Side-chain changes in a minibinder against a DUF3592 domain-containing protein from Chlorobium phaeovibrioides

Target sequence: MVWRPPHTAFLKKWLKAFLVSPGVLFTAGYLLCYLAATLSLSMGFKTALTRSFEKKTDSALILSVESLHADPSLNSITLSTVQITPAGTDRANGTGSLSIASLKVPCPDLLLFPLNKATLESSAESLSGTILEQWARYQ

Starting design: GLELDFNLNIPPSEESLRFADFVIGLIRDFLSQQVSPGDQDKLDAVVAKIRDAKEKAERSGEPQTVTARFVAD

Predicted complex (target, then binder):
């Protein structure tokens, strides 16, 4: 007589095999990497970028970024609602500001950000330096 | 790609003109490196629009406002 295992036992075993299958593990690993990268952008990179920008401009310009997230490729990031505003006593004069709704920048070391704070800070310094290249040149 | 949507007010003050020059340089040197050659003409048009508004603000003495939208294909 072929005895079938109880439906609950079979389902549990099948569910375990499914949850550890190569396809599911790869997908879960990708989602974990994406979430870790996006979190490191919000908690570390944003602050490092803003600090570097302020330092390089002697507080002449203020950088504000509403949100950052990793792109699905995990080698670039998207900055949402980037604002660059001149600081000064006459801000109420309606001095212009630059507002960028969406800015996509290459970030090849993005996956290292959760693991290596020095790499995160170096990438933020590089980005702020690239953005401010013309500001330094204008002076 | 690159998505740029901005509203820039350029009064004829030295600070605002310096900022306008910074924005022009940022678009030409940093953002242009991130678009394909086919989108380069659109980006150049945005730069020309900002430069024209800057020159008009200098000449007329009246504030100028530039709005532009750019989406890379």
């Amino acid at each position: 007589m072929v005895w079938r295992p109880p439906h609950t036992a079979f389902l549990k075993k099948w569910l375990k095999a499914f949850l550890v299958s190569p396809g599911v593990l790869f997908t879960a690993g990708y989602l974990l990497c994406y979430l870790a990268a996006t979190l490191s952008l919000s908690m570390g990179f944003k602050t490092a970028l803003t600090r570097s920008f302020e330092k390089k401009t002697d507080s002449a310009l203020i950088l504000s970024v509403e949100s950052l997230h990793a792109d699905p490729s995990l080698n670039s990031i998207t900055l949402s609602t980037v604002q660059i505003t001149p600081a000064g006593t006459d801000r109420a004069n309606g001095t212009g500001s630059l507002s960028i709704a969406s800015l996509k920048v290459p970030c090849p070391d993005l996956l290292l950000f959760p693991l290596n704070k020095a790499t995160l800070e170096s990438s933020a310094e590089s980005l702020s330096g690239t953005i401010l290249e013309q500001w330094a040149r204008y002076q | 790609g690159l998505e740029l949507d901005f509203n820039l007010n350029i009064p004829p003050s030295e600070e605002s003109l310096r900022f306008a020059d910074f924005v022009i340089g940022l678009i030409r040197d940093f953002l242009s490196q991130q678009v394909s050659p086919g989108d380069q003409d659109k980006l150049d048009a945005v730069v020309a629009k900002i430069r024209d508004a800057k020159e008009k603000a200098e000449r007329s003495g009246e504030p100028q406002t530039v709005t532009a939208r750019f989406v890379a294909d």

The site comprised the target's strand residues L61, I84 to P86 and T95 to K104, and a helical face from T130 to Y138. The 73-residue binder laid its first strand beside target G94 to S102, while its first helix set F19 against L61, I84 and P86, F22 against L61, I84, I131, L132 and W135, and F30 against V105, T130 and I131. All structures and binding outcomes described here were computed, not measured. Each mutant was made from the running best, initially the starting design, and compared with it. Swaps always name binder residues.

L4I+N7T was predicted to be neutral. Both strand positions touched the target only lightly before and after: position 4 shifted from target I100 toward L98 and S99, and position 7 stayed near S97. Branched side chains generally suit strands, but neither made a firm contact here.

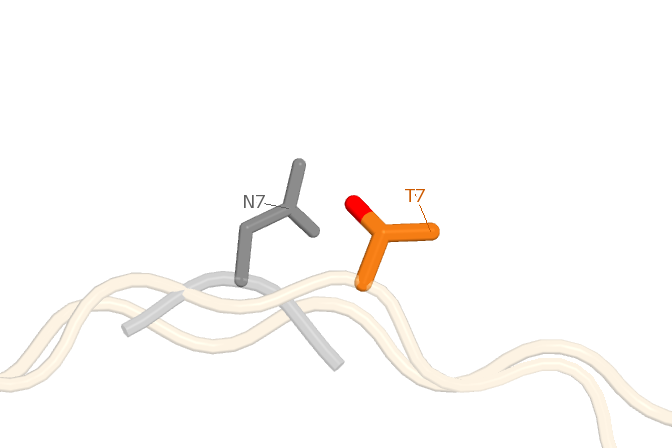
N7T, with the old side chain gray and the new one orange; target residues, blue in the close-ups, are too distant to appear here. Throughout, dashed lines are the polar contacts of just the one model drawn; the discussion ignores those that don't recur across predictions.

L26G+D29E was predicted to be strongly deleterious. Binder L26 had rested on target I131 and D29 had hydrogen-bonded to Q134, whereas the mutant could not be placed reliably. Glycine removes a nonpolar side chain and destabilizes helices, making it the likelier cause, although the longer glutamate may have contributed.

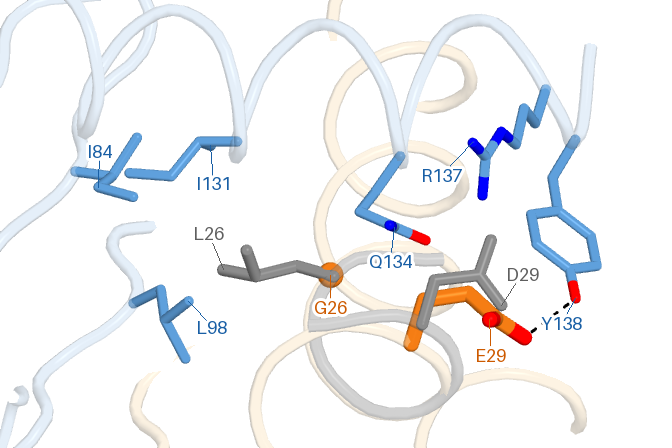
D29E and L26G with target L98, I131, Q134 and R137.

E3M+R18E+F19L came out far behind in the prediction, with no dependable binding pose. Binder E3 had been peripheral, but R18 had lain against target W135, Y138 and Q139, and F19 against L61, I84 and P86. A smaller leucine may underfill that nonpolar patch, while glutamate lacks arginine's favorable interaction with aromatic rings.

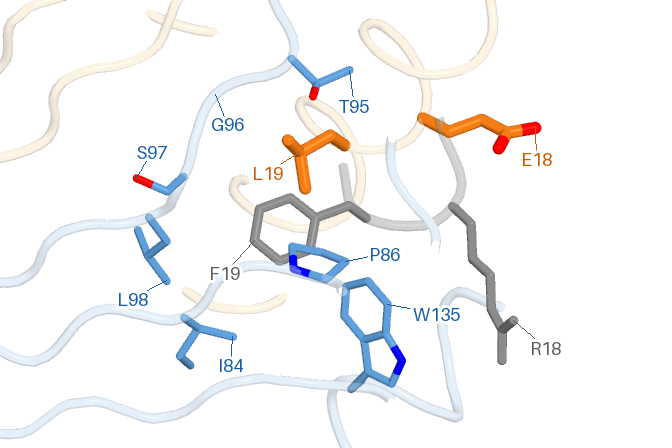
F19L and R18E with target I84, P86, L98 and W135.

P11N+Q40L was predicted to be tolerated, with no net gain. Loop position 11 traded a glancing contact with target T95 for equally light ones with R91 and A92. Position 40, on the second helix, remained out of steady contact.

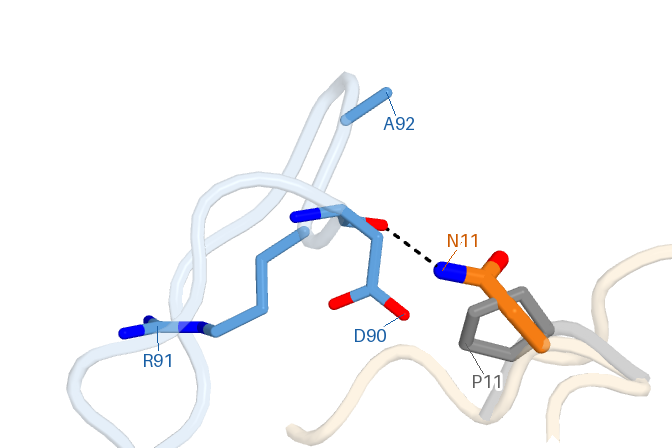
P11N with target D90, R91 and A92, the old binder laid onto the new pose.

With L2K+R18Y+F19V, the modelled interaction got much weaker and the pose became uncertain. Binder L2 had only grazed target S102, so the helix swaps were the more plausible cause. Valine is a poor helix former and probably too short to cover what F19 had covered.

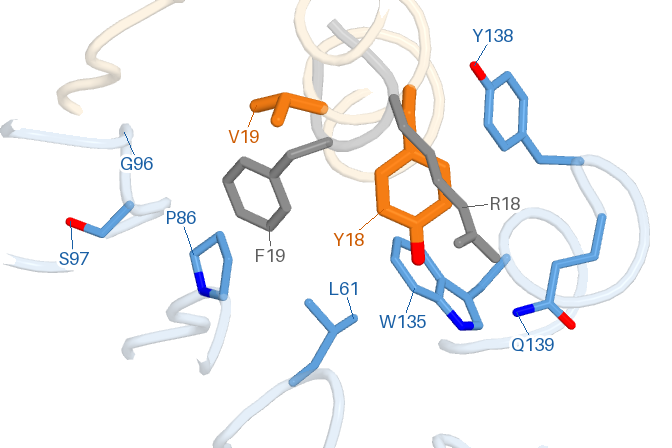
R18Y and F19V with target L61, P86, W135 and Y138, the mutant laid onto the earlier pose.

F19M+L31F was predicted to be severely damaging, and no reliable complex emerged. Methionine is nonpolar but lacks the flat ring that had met target L61, I84 and P86, suggesting that shape matters there. The bulkier F31, replacing a leucine that had brushed target L103, could also have been responsible.

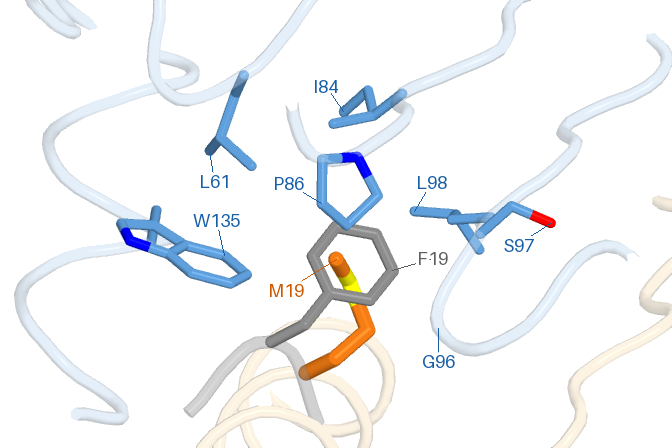
F19M with target L61, I84, P86 and L98.

G1D+V23I came out level in the prediction. The new aspartate at the binder's terminus just reached target S102, and I23 lay against L98 as the valine had. The extra carbon apparently fitted without adding anything useful.

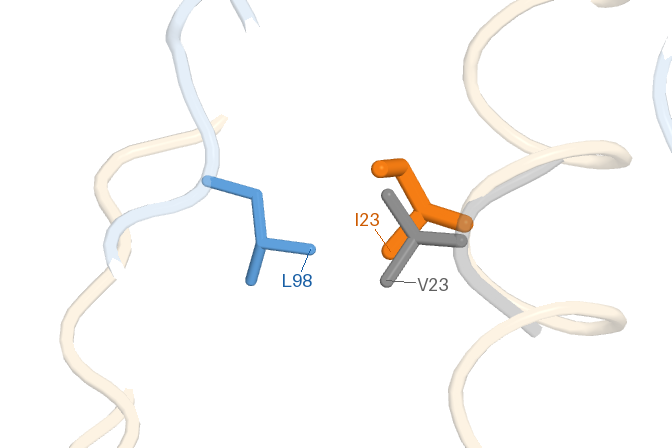
V23I beside target L98.

E15R+R18S was predicted to be neutral. Binder E15 had made no lasting contact, whereas R15 hydrogen-bonded to the backbone of target A60 and A87 and lay against P86 and A87. S18 gave up the arginine's packing on W135, Y138 and Q139, only skimming Y138. Gain and loss may have cancelled, but R18 was evidently replaceable in this setting, which turned suspicion toward F19 in the earlier mutants that changed both.

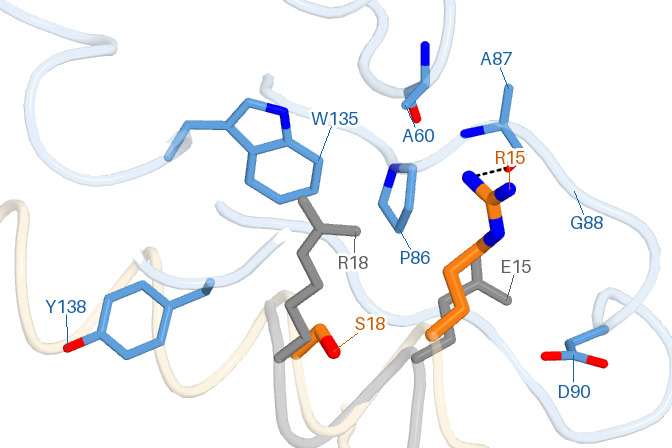
E15R and R18S with target A60, P86, A87, W135 and Y138.

D5F+G25Y+Q34Y left the modelled interaction about as strong as before. Light contacts became firmer: binder F5 made a backbone hydrogen bond with target S99, Y25 lay against Q134 and Y138, and Y34 against L103. However, binder F22 lost its packing on I84 and I131, so new contacts at the rim may have been offset at the center.

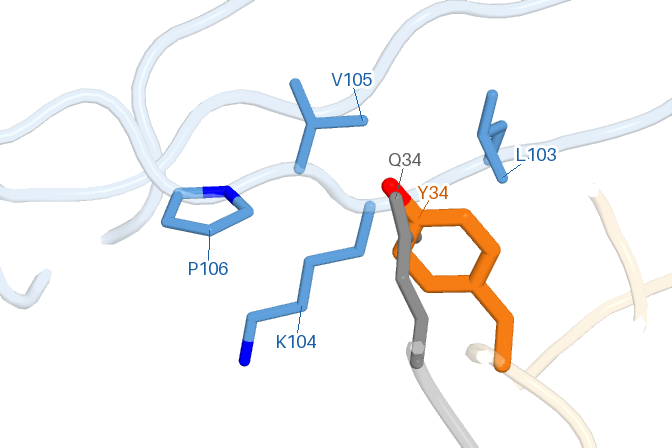
Q34Y with target L103, K104, V105 and P106.

G1E+E15I+F30S came out behind in the prediction and lacked a trustworthy pose. Binder positions 1 and 15 had made no steady contacts and had accepted other residues. That pointed to F30S, since a small polar serine could hardly replace a ring covering target V105, T130 and I131.

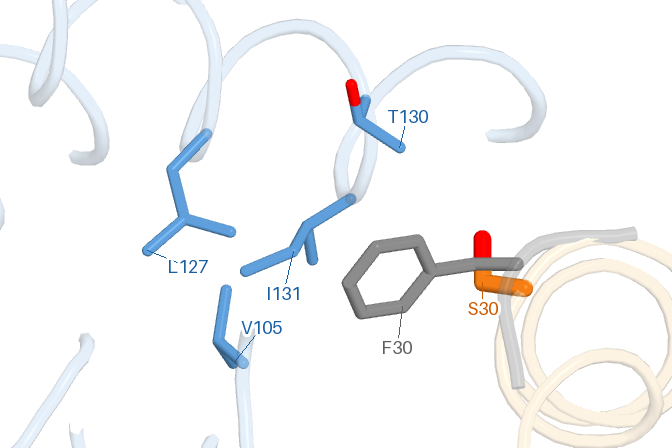
F30S with target V105, L127, T130 and I131.

E3V+N9P+F30W was predicted to be tolerated, without improvement. Binder W30 kept the phenylalanine's partners and added target L103 and L127, so there was room for a larger ring. V3, where glutamate had made little contact, formed backbone hydrogen bonds with A101 and S102. P9 rested on T95 and G96 but lost the asparagine's hydrogen bond to the G94 backbone, perhaps offsetting those additions.

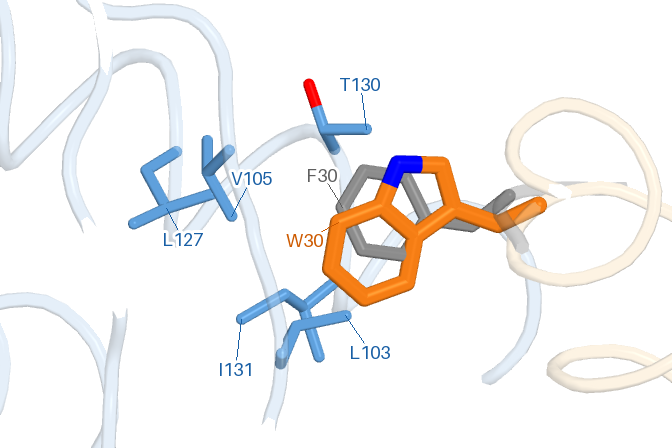
F30W with target L103, V105, L127, T130 and I131.

L4F+V23H+Q40L was predicted to be neutral. Binder F4 packed against target I100, which leucine had scarcely reached, H23 kept the contact with L98, and L40 stayed clear of the target. Elsewhere, binder R18 lost its packing on W135.

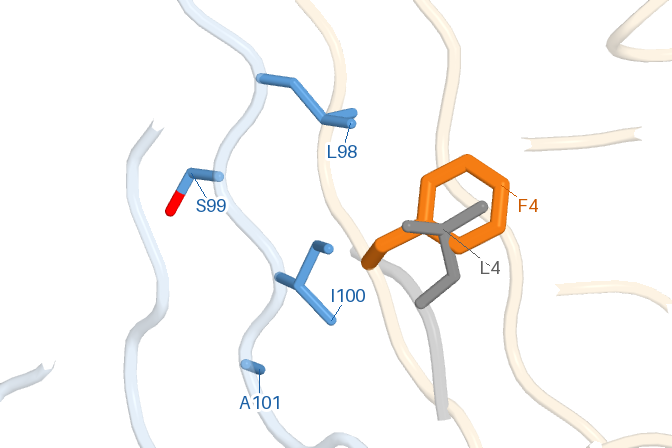
L4F with target L98, S99, I100 and A101.

L2A+F19D+F22Y was predicted to be highly deleterious, leaving no credible pose. Beyond trimming the marginal L2, it put a charge where binder F19 had met nonpolar residues, and added a hydroxyl to the ring lying among target L61, I84, I131, L132 and W135. Burying either polar group without a partner would probably be costly.

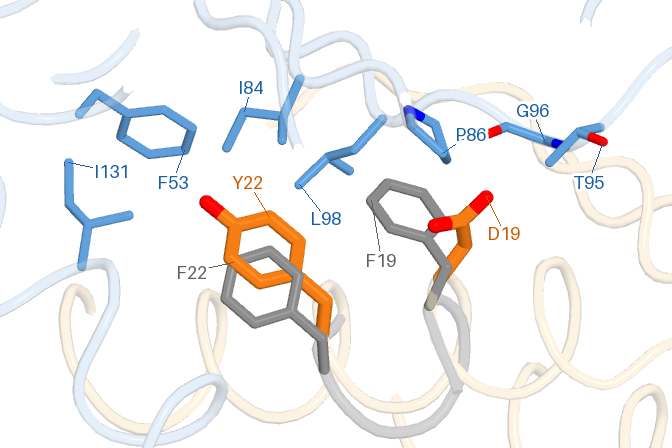
F22Y and F19D with target F53, I84, P86, L98 and I131, the mutant laid onto the earlier pose.

E3I+E15K came out even in the prediction. Like valine before it, binder I3 settled against target A101 and S102 with backbone hydrogen bonds, while K15 came just within reach of A87. Binder L8 lost its packing on G96, so tightening one end of the strand may have loosened the other.

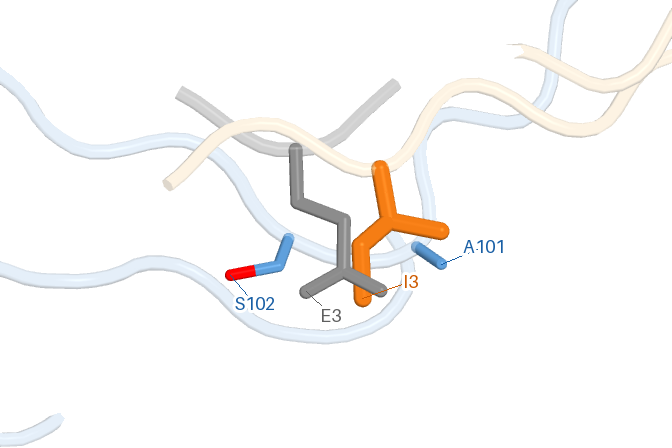
E3I with target A101 and S102.

L4F+D5E+S16A was predicted to be strongly beneficial and became the running best, with all three swaps carried forward. Binder F4 packed on target I100, E5 turned a faint contact with S99 into a backbone hydrogen bond, and A16 gave up serine's slight touch on T95. The ring may have anchored the strand while glutamate favored an extended backbone and alanine stabilized the helix. Yet the I100 packing and the S99 bond had each appeared in a neutral mutant, so the contacts did not fully explain the gain, and no single swap could be credited.

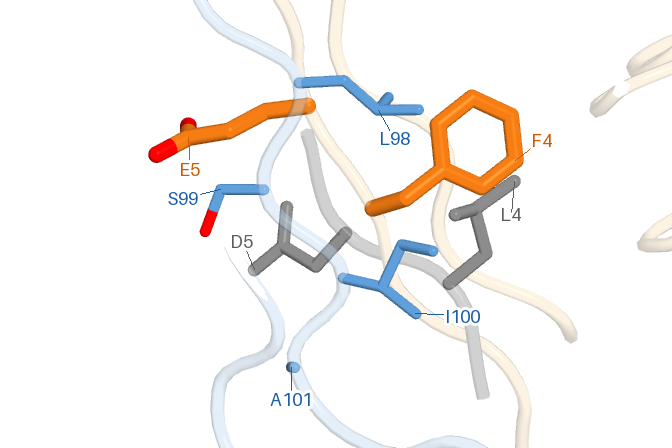
L4F and D5E with target L98, S99, I100 and A101.

L8I+F22L+F30A made the modelled interaction far weaker than that of the new running best, and the pose was unresolved. Binder L8 had only skirted target T95 to S97. F22 had filled the space between the target's strands and helix, and F30 had covered L103, T130 and I131, so shrinking both probably removed too much nonpolar contact.

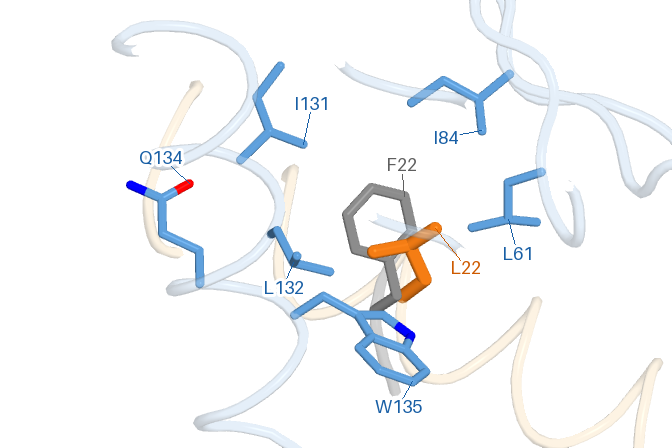
F22L with target L61, I84, I131, L132 and W135.

E3D+S13A was predicted to be neutral. Binder D3 retained the glutamate's packing and backbone hydrogen bond with target A101, as expected of a bond that does not involve the side chain. Loop position 13 had no steady contact in either form.

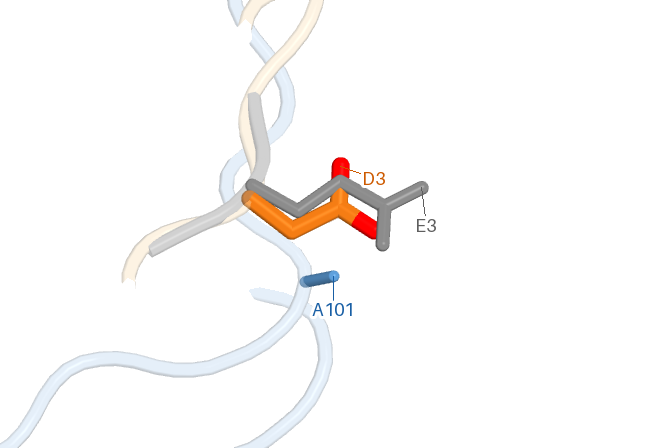
E3D beside target A101.

F19L+D29N was predicted to be very damaging, with no well-defined pose. Asparagine could in principle have kept binder D29's hydrogen bond to target Q134, so the lost ring against L61, I84 and P86 was the stronger suspect. Every mutant altering F19 had fallen far behind, though always with other swaps present, and a role for the charge of D29 could not be excluded.

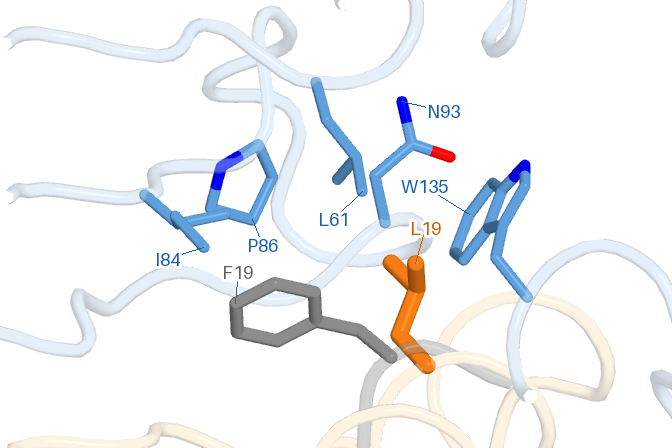
F19L with target L61, I84, P86 and W135, the mutant laid onto the earlier pose.

F6V+V23N was predicted to be advantageous, and both swaps entered the running best. Binder F6 had packed on target L98, whereas V6 only brushed S97 and L98. N23 lightly touched L98, where valine had by then lost steady contact. Elsewhere, binder L26 gained packing on L98 and P11 on N93. The smaller residue at position 6 may have let the binder settle differently, but the two swaps were not separated.

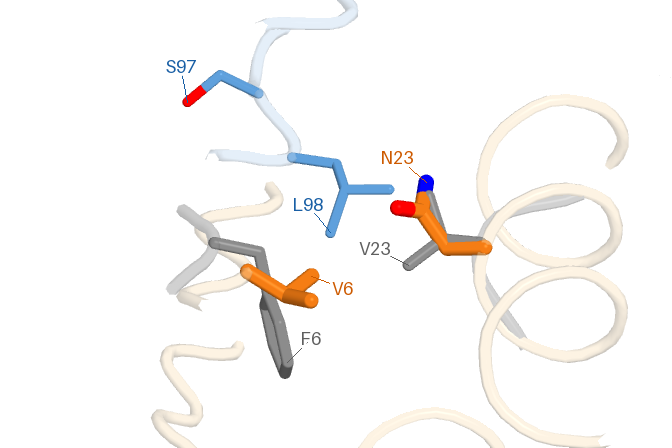
F6V and V23N with target S97 and L98.

This mutant was the overall best. It carried L4F+D5E+F6V+S16A+V23N, had a confidently modelled interface, and came out far ahead of the starting design in the prediction.

Final design: GLEFEVNLNIPPSEEALRFADFNIGLIRDFLSQQVSPGDQDKLDAVVAKIRDAKEKAERSGEPQTVTARFVAD

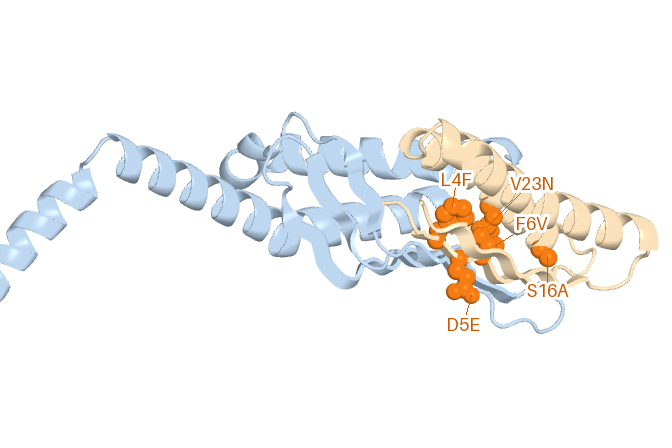
The final complex, with the target pale blue, the binder pale orange and the side chains changed from the start as orange spheres.

Against this target, the predictions favored a paired strand beside a nonpolar helix face. Binder positions 3, 5, 7 and 9 made backbone hydrogen bonds to target A101, S99, S97 and T95, and accepted varied side chains. The best design combined this pairing with phenylalanine at 4 against I100, valine at 6 and asparagine at 23 near L98, and alanine at 16, although these were favored only in combination.

On the helix, the predictions favored phenylalanine at 19 against target L61, I84 and P86, phenylalanine at 22 between the target's strands and helix, leucine at 26 against L98 and I131, and a large aromatic, phenylalanine or tryptophan, at 30 near L103 and T130. Aspartate at 29, bonded to Q134, was best retained, though its own contribution was never isolated. Binder R28 ended close to the like-charged target R137, an untested possible liability. The changes to avoid were smaller or more polar residues at 19, 22, 26 and 30, while extra contacts at the rim, as from positions 15, 25 and 34, brought no predicted gain in the combinations tried.